Engineer: The target is excisionase from Bacilli.

Target sequence: MKVILARTIELPQAWMAKDEAIVYFGYRLHKPLFQKLLKEFKEHKDYKDGYRLVTSNLPIINIQLFDKFLIWREKNKYKINK

Starting binder: GDEELAEMMRRLSEAPPDERMPKLRFQVRQLVERYGDDEARLRRLVTSLLEFAASLGLHNVRFPFEVDGAHWHVEAEDEQ

This is the structural model for those sequences.
């Protein structure tokens, strides 16, 4: 197994097209899962501003807000036992 | 430490299959938060966790995230 572990001080671009974000976040082979996460993100009251339509065919995602949403999701999804 | 890693592996294996990728990403981020100043230890722990994740079917992962104002990029690729 080859492991890349890299750190930079510069932040990446704040907004990214959805099709780029799928690859960027590592979901190229897991597109249905990404769509599920994106649906939750765009419907979330605190994070929905991180999803925008530039045109009807160009959704863009705020990658810092999506990162924070993923953290929130992991911390919160097991608070209520079912 | 090694006890922390074992608990992460346990939690990953207990997660539903469709929740494992987000959980793994979160766990790797936690290791970076905790051990970012100790590169040798961080690399050892992350490598071990990603090898375990591969045994569960999570191959070729790519995890960009921000920790304390720094951008991190963690990738694993299977060797051929």
């Amino acid at each position: 197994m080859k492991v890349i572990l890299a750190r930079t001080i510069e932040l990446p671009q704040a907004w990214m097209a959805k099709d780029e974000a799928i690859v960027y976040f590592g979901y190229r082979l897991h597109k249905p899962l990404f769509q599920k996460l994106l649906k939750e993100f765009k419907e979330h009251k605190d994070y929905k501003d991180g999803y925008r339509l530039v045109t009807s065919n160009l959704p863009i995602i705020n990658i810092q807000l999506f990162d924070k949403f993923l953290i929130w999701r992991e911390k919160n999804k097991y608070k209520i036992n079912k | 430490g090694d006890e922390e890693l074992a608990e992460m592996m346990r939690r990953l294996s207990e997660a539903p299959p469709d929740e494992r990728m987000p959980k793994l990403r979160f766990q790797v981020r936690q290791l970076v938060e905790r051990y970012g100043d100790d590169e040798a230890r961080l690399r050892r722990l992350v490598t071990s966790l990603l090898e375990f994740a591969a045994s569960l079917g999570l191959h070729n992962v790519r995890f960009p995230f921000e920790v304390d104002g720094a951008h991190w990029h963690v990738e694993a690729e299977d060797e051929q």

Analyst: All structures and binding effects here are computed estimates, untested by experiment.

Engineer: Binder R62, in the first strand, only grazes target V23, Y24, F25 and G26. What does R62G do?

Analyst: It is predicted to impair binding severely. Glycine still grazes most of that patch, and binder V74 gains contact with target L5, so the contacts don't explain the drop. Glycine's flexibility may destabilize the strand.

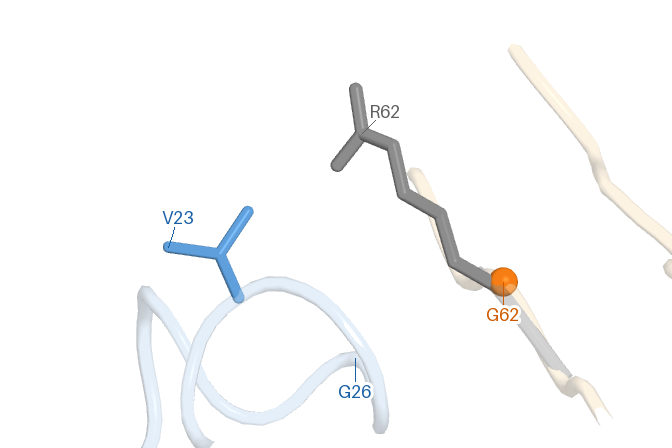
R62G near target V23 and G26, with the old side chain gray, the new one orange and target residues blue. Throughout, dashed lines are the polar contacts of just the one model drawn; the text goes by what most predictions agree on, which may be fewer bonds.

Engineer: Binder D18 forms a salt bridge with target K36, while binder R43 rests against target L5 and hydrogen-bonds to the target backbone at V3. How does D18I+R43M fare?

Analyst: Predicted binding is far weaker, and no reliable bound arrangement emerges. Neither hydrophobic side chain can supply the old polar interaction, which may matter, though their effects can't be separated.

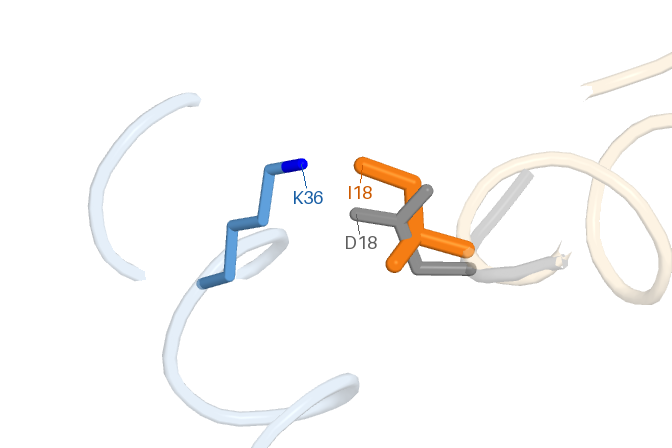
D18I near target K36, with the variant laid onto the earlier design's pose.

Engineer: What about P22L+E79V? Binder P22 brushes target Y27, L33, L37, R73 and E74, and binder E79, in the tail, lies against target M1 and K2.

Analyst: This variant is predicted to bind much worse. The leucine settles against target Y27, L33 and L37, and the valine keeps the tail's contacts. However, binder D18 and E19 lose their salt bridges to target K36, and E19 also loses target R73. Fitting leucine may displace those nearby acids.

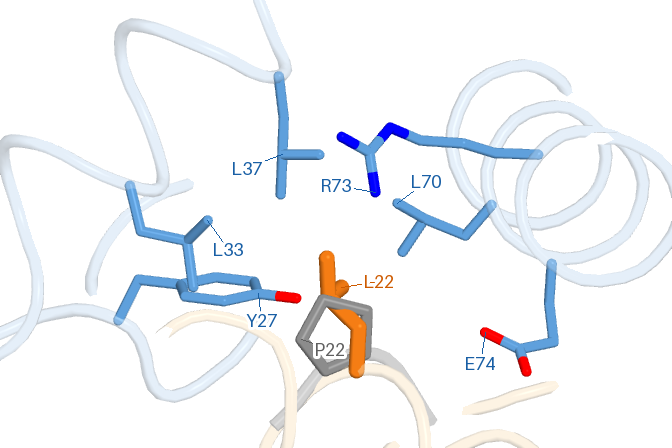
P22L among target Y27, L33, L37, L70, R73 and E74.

Engineer: Binder M21, in the second helix, touches target Y27 and H30. What if it changes along with that tail glutamate, in M21P+E79D?

Analyst: That gives a much poorer predicted binder. Proline contacts target L33 instead, and the shorter aspartate hardly reaches target M1. Losing contact at both sites probably contributes.

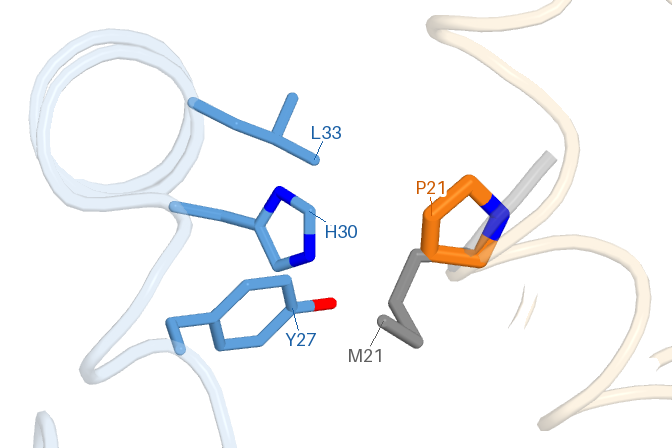
M21P beside target Y27, H30 and L33.

Engineer: And E51N+E66R? Binder E51 touches target M1, while binder E66 touches target L11 and hydrogen-bonds through its backbone to target D67.

Analyst: Predicted binding is much weaker. Asparagine keeps its contact, but arginine only skims target L11, Q64 and D67, and binder F26 loses target I71. A long, positive side chain may fit poorly here despite the nearby acid.

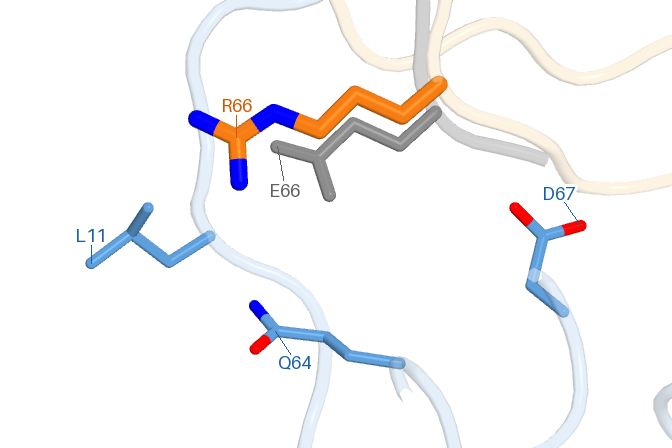
E66R near target L11, Q64 and D67.

Engineer: R43G+E51Y changes the binder's third helix, where the arginine meets target V3 and L5 and the glutamate meets target M1. What happens?

Analyst: The pair is predicted to impair binding. Tyrosine retains target M1, but glycine loses the hydrogen bond and scarcely reaches target L5. Binder T47 and E75 also stop nestling against target V3 and I4, respectively. Glycine may loosen the helix that covers this target strand.

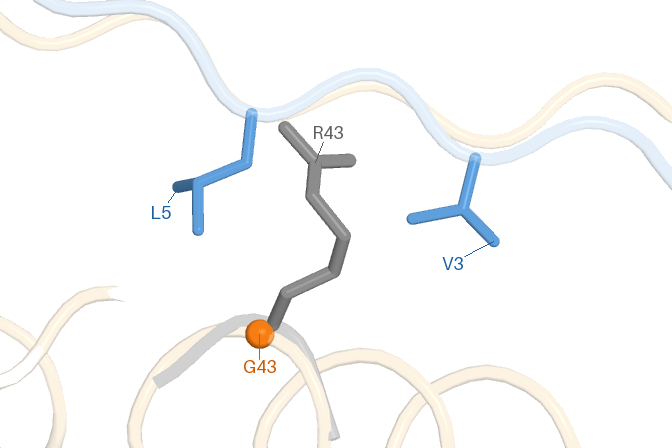
R43G beside target V3 and L5.

Engineer: How about R62K+E66P, replacing the arginine that grazes target V23 through G26 and the glutamate that meets target L11 and D67?

Analyst: Predicted binding is about the same, so the starting design remains the current lead. Lysine contacts target G26 and proline contacts target D67, which also gains a salt bridge from binder R29. Such gains may offset the backbone hydrogen bond that proline cannot donate.

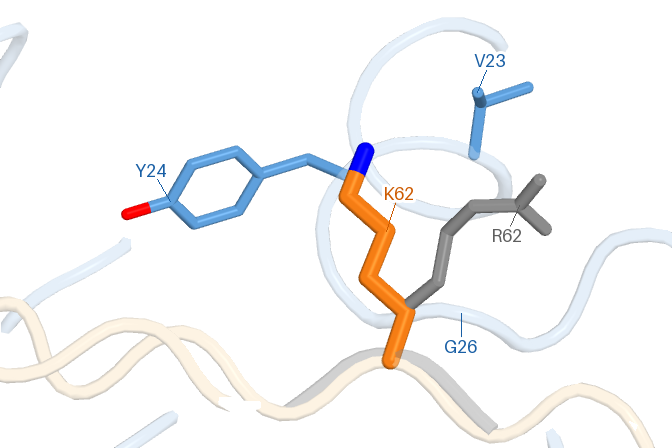
R62K near target V23, Y24 and G26.

Engineer: Binder L50 sits against target V3, and binder A54 just reaches target M1. What comes of L50Y+A54L?

Analyst: It is predicted to bind far worse. Both new residues contact target M1, and tyrosine keeps target V3, but binder E79 loses M1. At target L5, binder V74 replaces binder W72. The added bulk may shift the target strand.

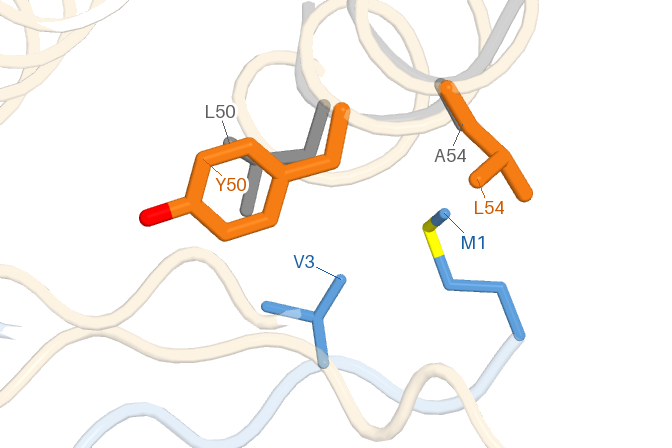
L50Y+A54L beside target M1 and V3.

Engineer: Binder F65 lightly touches target D67. Binder E75, in the second strand, leans on target I4 and pairs with its backbone. What does F65L+E75D do?

Analyst: It makes a far poorer predicted binder. Leucine has no lasting target contact, aspartate keeps only the backbone pairing, and binder E66 loses its hydrogen bond to target D67. Despite new polar contacts elsewhere, the smaller side chains may support the strands less well.

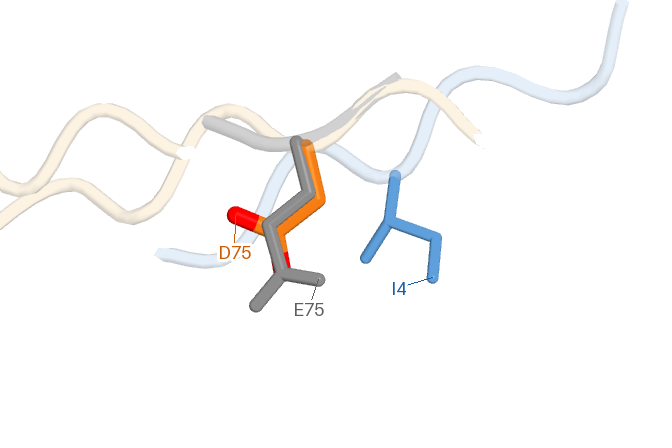
E75D beside target I4.

Engineer: K23R+F65M changes that same phenylalanine and the binder lysine that forms a salt bridge with target E74. How does it compare?

Analyst: Predicted binding is weaker. Methionine still grazes target D67. Arginine keeps the bridge and adds a hydrogen bond to target Y78, but sits near the positive target K77. Repulsion or the loss of the phenylalanine ring could contribute, though the contacts don't settle it.

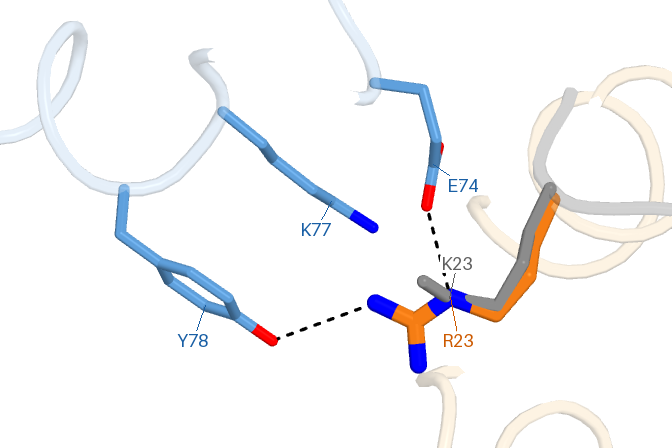
K23R near target E74, K77 and Y78.

Engineer: Binder E19 forms salt bridges with target K36, R73 and K77. What about E19A+R43L, which also replaces the arginine at target V3 and L5?

Analyst: Together they are predicted to impair binding greatly, leaving no dependable model of the complex. Losing polar anchors on separate helices is a plausible cause.

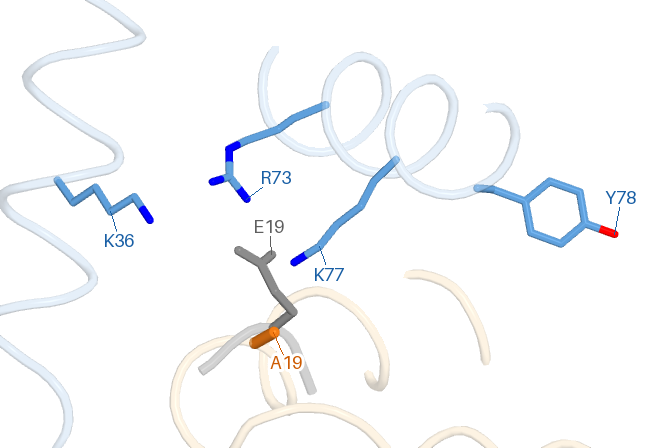
E19A near target K36, R73, K77 and Y78.

Engineer: Binder T47 touches target V3, and binder W72 lies against target L5 and R7. What follows from T47L+W72E?

Analyst: The variant is predicted to bind much worse, and its placement is uncertain. Exchanging a broad aromatic ring for a charge may disrupt hydrophobic packing, although the leucine could also contribute.

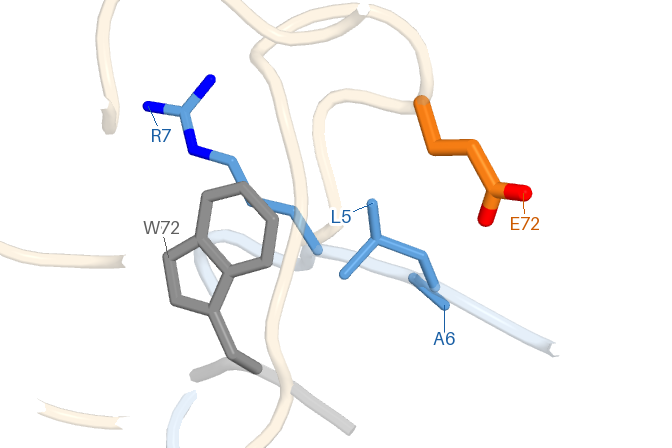
W72E near target L5, A6 and R7, with the variant laid onto the earlier design's pose.

Engineer: Binder H73 pairs backbone to backbone with target A6. What does H73V do?

Analyst: It is predicted to improve binding and becomes the current lead. The pairing persists, while contact with target L5 passes from binder W72 to V74. Valine branches close to the backbone and favors strands, so it may steady the pairing without adding contacts of its own.

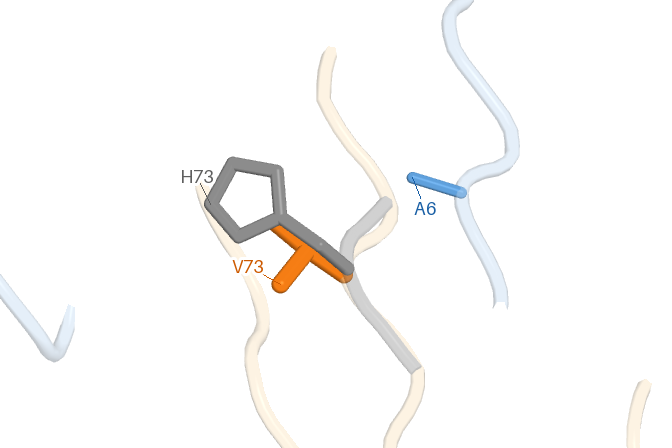
H73V beside target A6.

Engineer: In this lead, the backbone of binder E66 bonds to target D67, and binder E77 pairs with the backbone of target K2. How does E66F+E77T fare?

Analyst: Predicted binding is stronger, and both swaps carry forward. Phenylalanine fits against target P12, Q64 and D67, threonine keeps the pairing, and binder H71 adds hydrogen bonds to target T8. The ring may cover this patch better while threonine favors the strand, but neither swap can be credited alone.

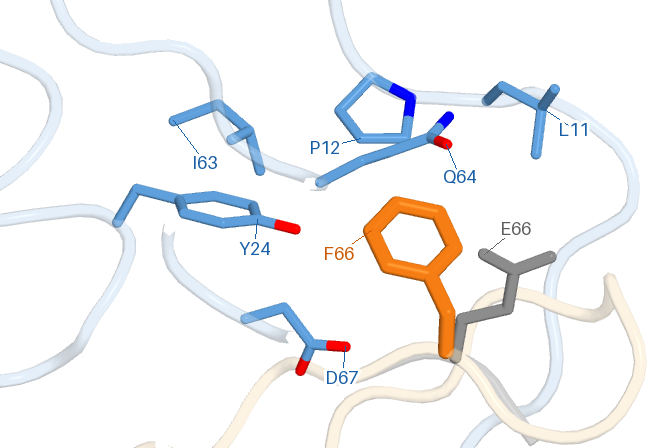
E66F among target L11, P12, Y24, I63, Q64 and D67.

Engineer: Binder R29 touches target I71, and binder A70 touches target R7. What about R29Y+A70W?

Analyst: This is a better predicted binder and becomes the current lead. Tyrosine retains target I71, tryptophan spans target R7, T8 and I9, and binder F66 adds target L11 and I63. Broader hydrophobic contact may outweigh the hydrogen bonds that binder R43 and H71 give up, though each swap's share is unknown.

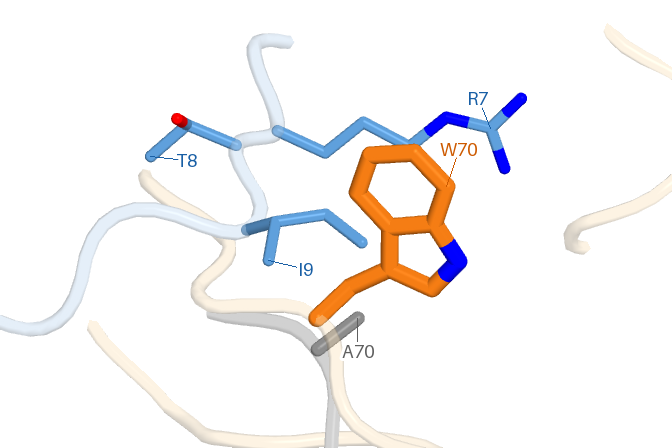
A70W beside target R7, T8 and I9.

Engineer: Binder E19 now bridges to target K36 and R73 while sitting near the negative target E74, and binder M21 still touches target Y27 and H30. What does E19I+M21P do?

Analyst: Predicted binding is far weaker. Isoleucine finds no stable contact, and proline only brushes target H30 and L33. Binder D18 and K23 lose their salt bridges too, suggesting that the second helix sits less securely.

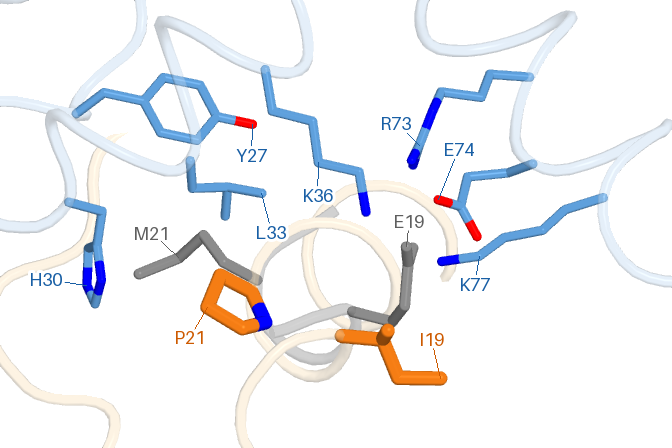
E19I+M21P near target Y27, H30, L33, K36, R73, E74 and K77.

Engineer: And P64T+E75M? Binder P64 rests against target Y24 and F25, while binder E75 pairs with the backbone of target I4.

Analyst: It is predicted to bind much worse. Methionine preserves the pairing, but threonine keeps only target Y24, and binder K23 loses its bridge to target E74. Proline's compact ring may suit the aromatic pair better.

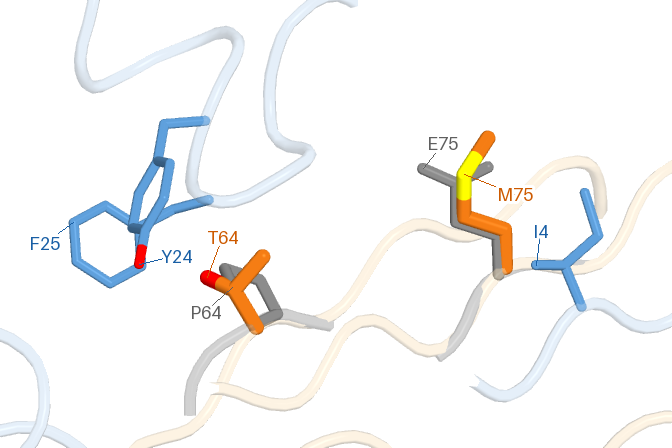
P64T+E75M with target I4, Y24 and F25.

Engineer: What does P64V alone do at that aromatic pair?

Analyst: It is predicted to impair binding sharply. Valine also keeps target Y24 and loses F25, and the same salt bridge disappears. Since a hydrophobic replacement doesn't suffice, proline's shape or rigidity probably matters.

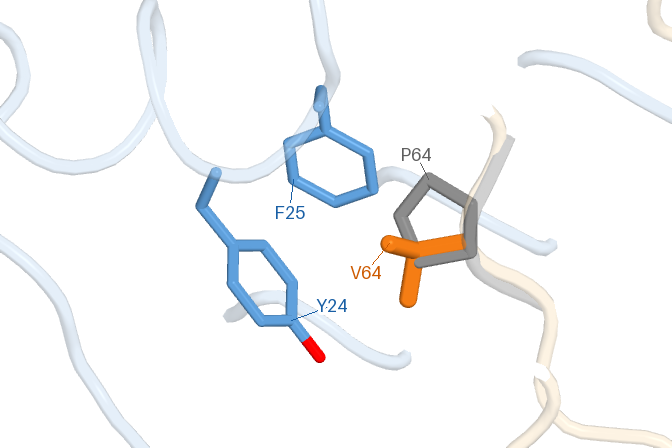
P64V beside target Y24 and F25.

Engineer: Which design comes out best overall?

Analyst: The one carrying R29Y+E66F+A70W+H73V+E77T, which is predicted to bind far better than the start, with a confidently modeled interface.

Final binder: GDEELAEMMRRLSEAPPDERMPKLRFQVYQLVERYGDDEARLRRLVTSLLEFAASLGLHNVRFPFFVDGWHWVVEATDEQ

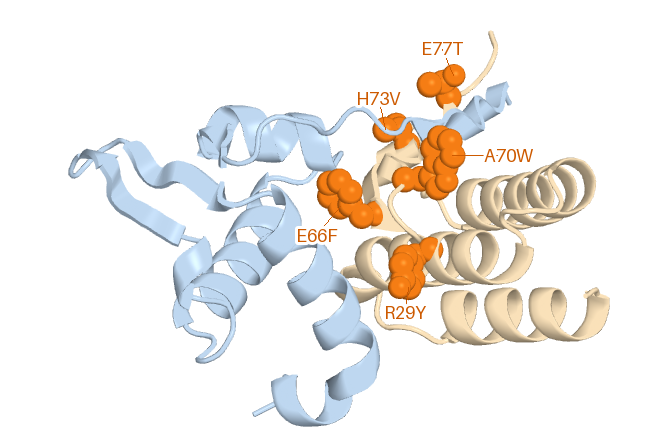
The final complex, with the target pale blue, the binder pale orange and side chains that differ from the start as orange spheres.

Engineer: What does this target want from a binder?

Analyst: The predictions favor a strand whose positions 71, 73, 75 and 77 pair with the target backbone at T8, A6, I4 and K2, with valine preferred over histidine at 73. Beside it, binder L42, R43, T47, L50, W72 and V74 cover target V3 and L5. They also favor aromatics at binder 66 and 70, though each arrives with another swap, and proline at 64 against target Y24 and F25.

On the binder's second helix, the favored pattern keeps acids at 18 and 19 facing target K36 and R73, bases at 23 and 25 facing target E74 and D67, methionine at 21 against target Y27 and H30, and aromatics at 26 and 29 against target I71.

The predictions argue against glycine at binder 62 and against replacing P64. Less directly, since these swaps come in pairs, they disfavor removing the helix acids or binder R43, proline at 21, a negative charge at 72, and extra bulk at 22, 50 or 54, where new contacts come with the loss of existing ones.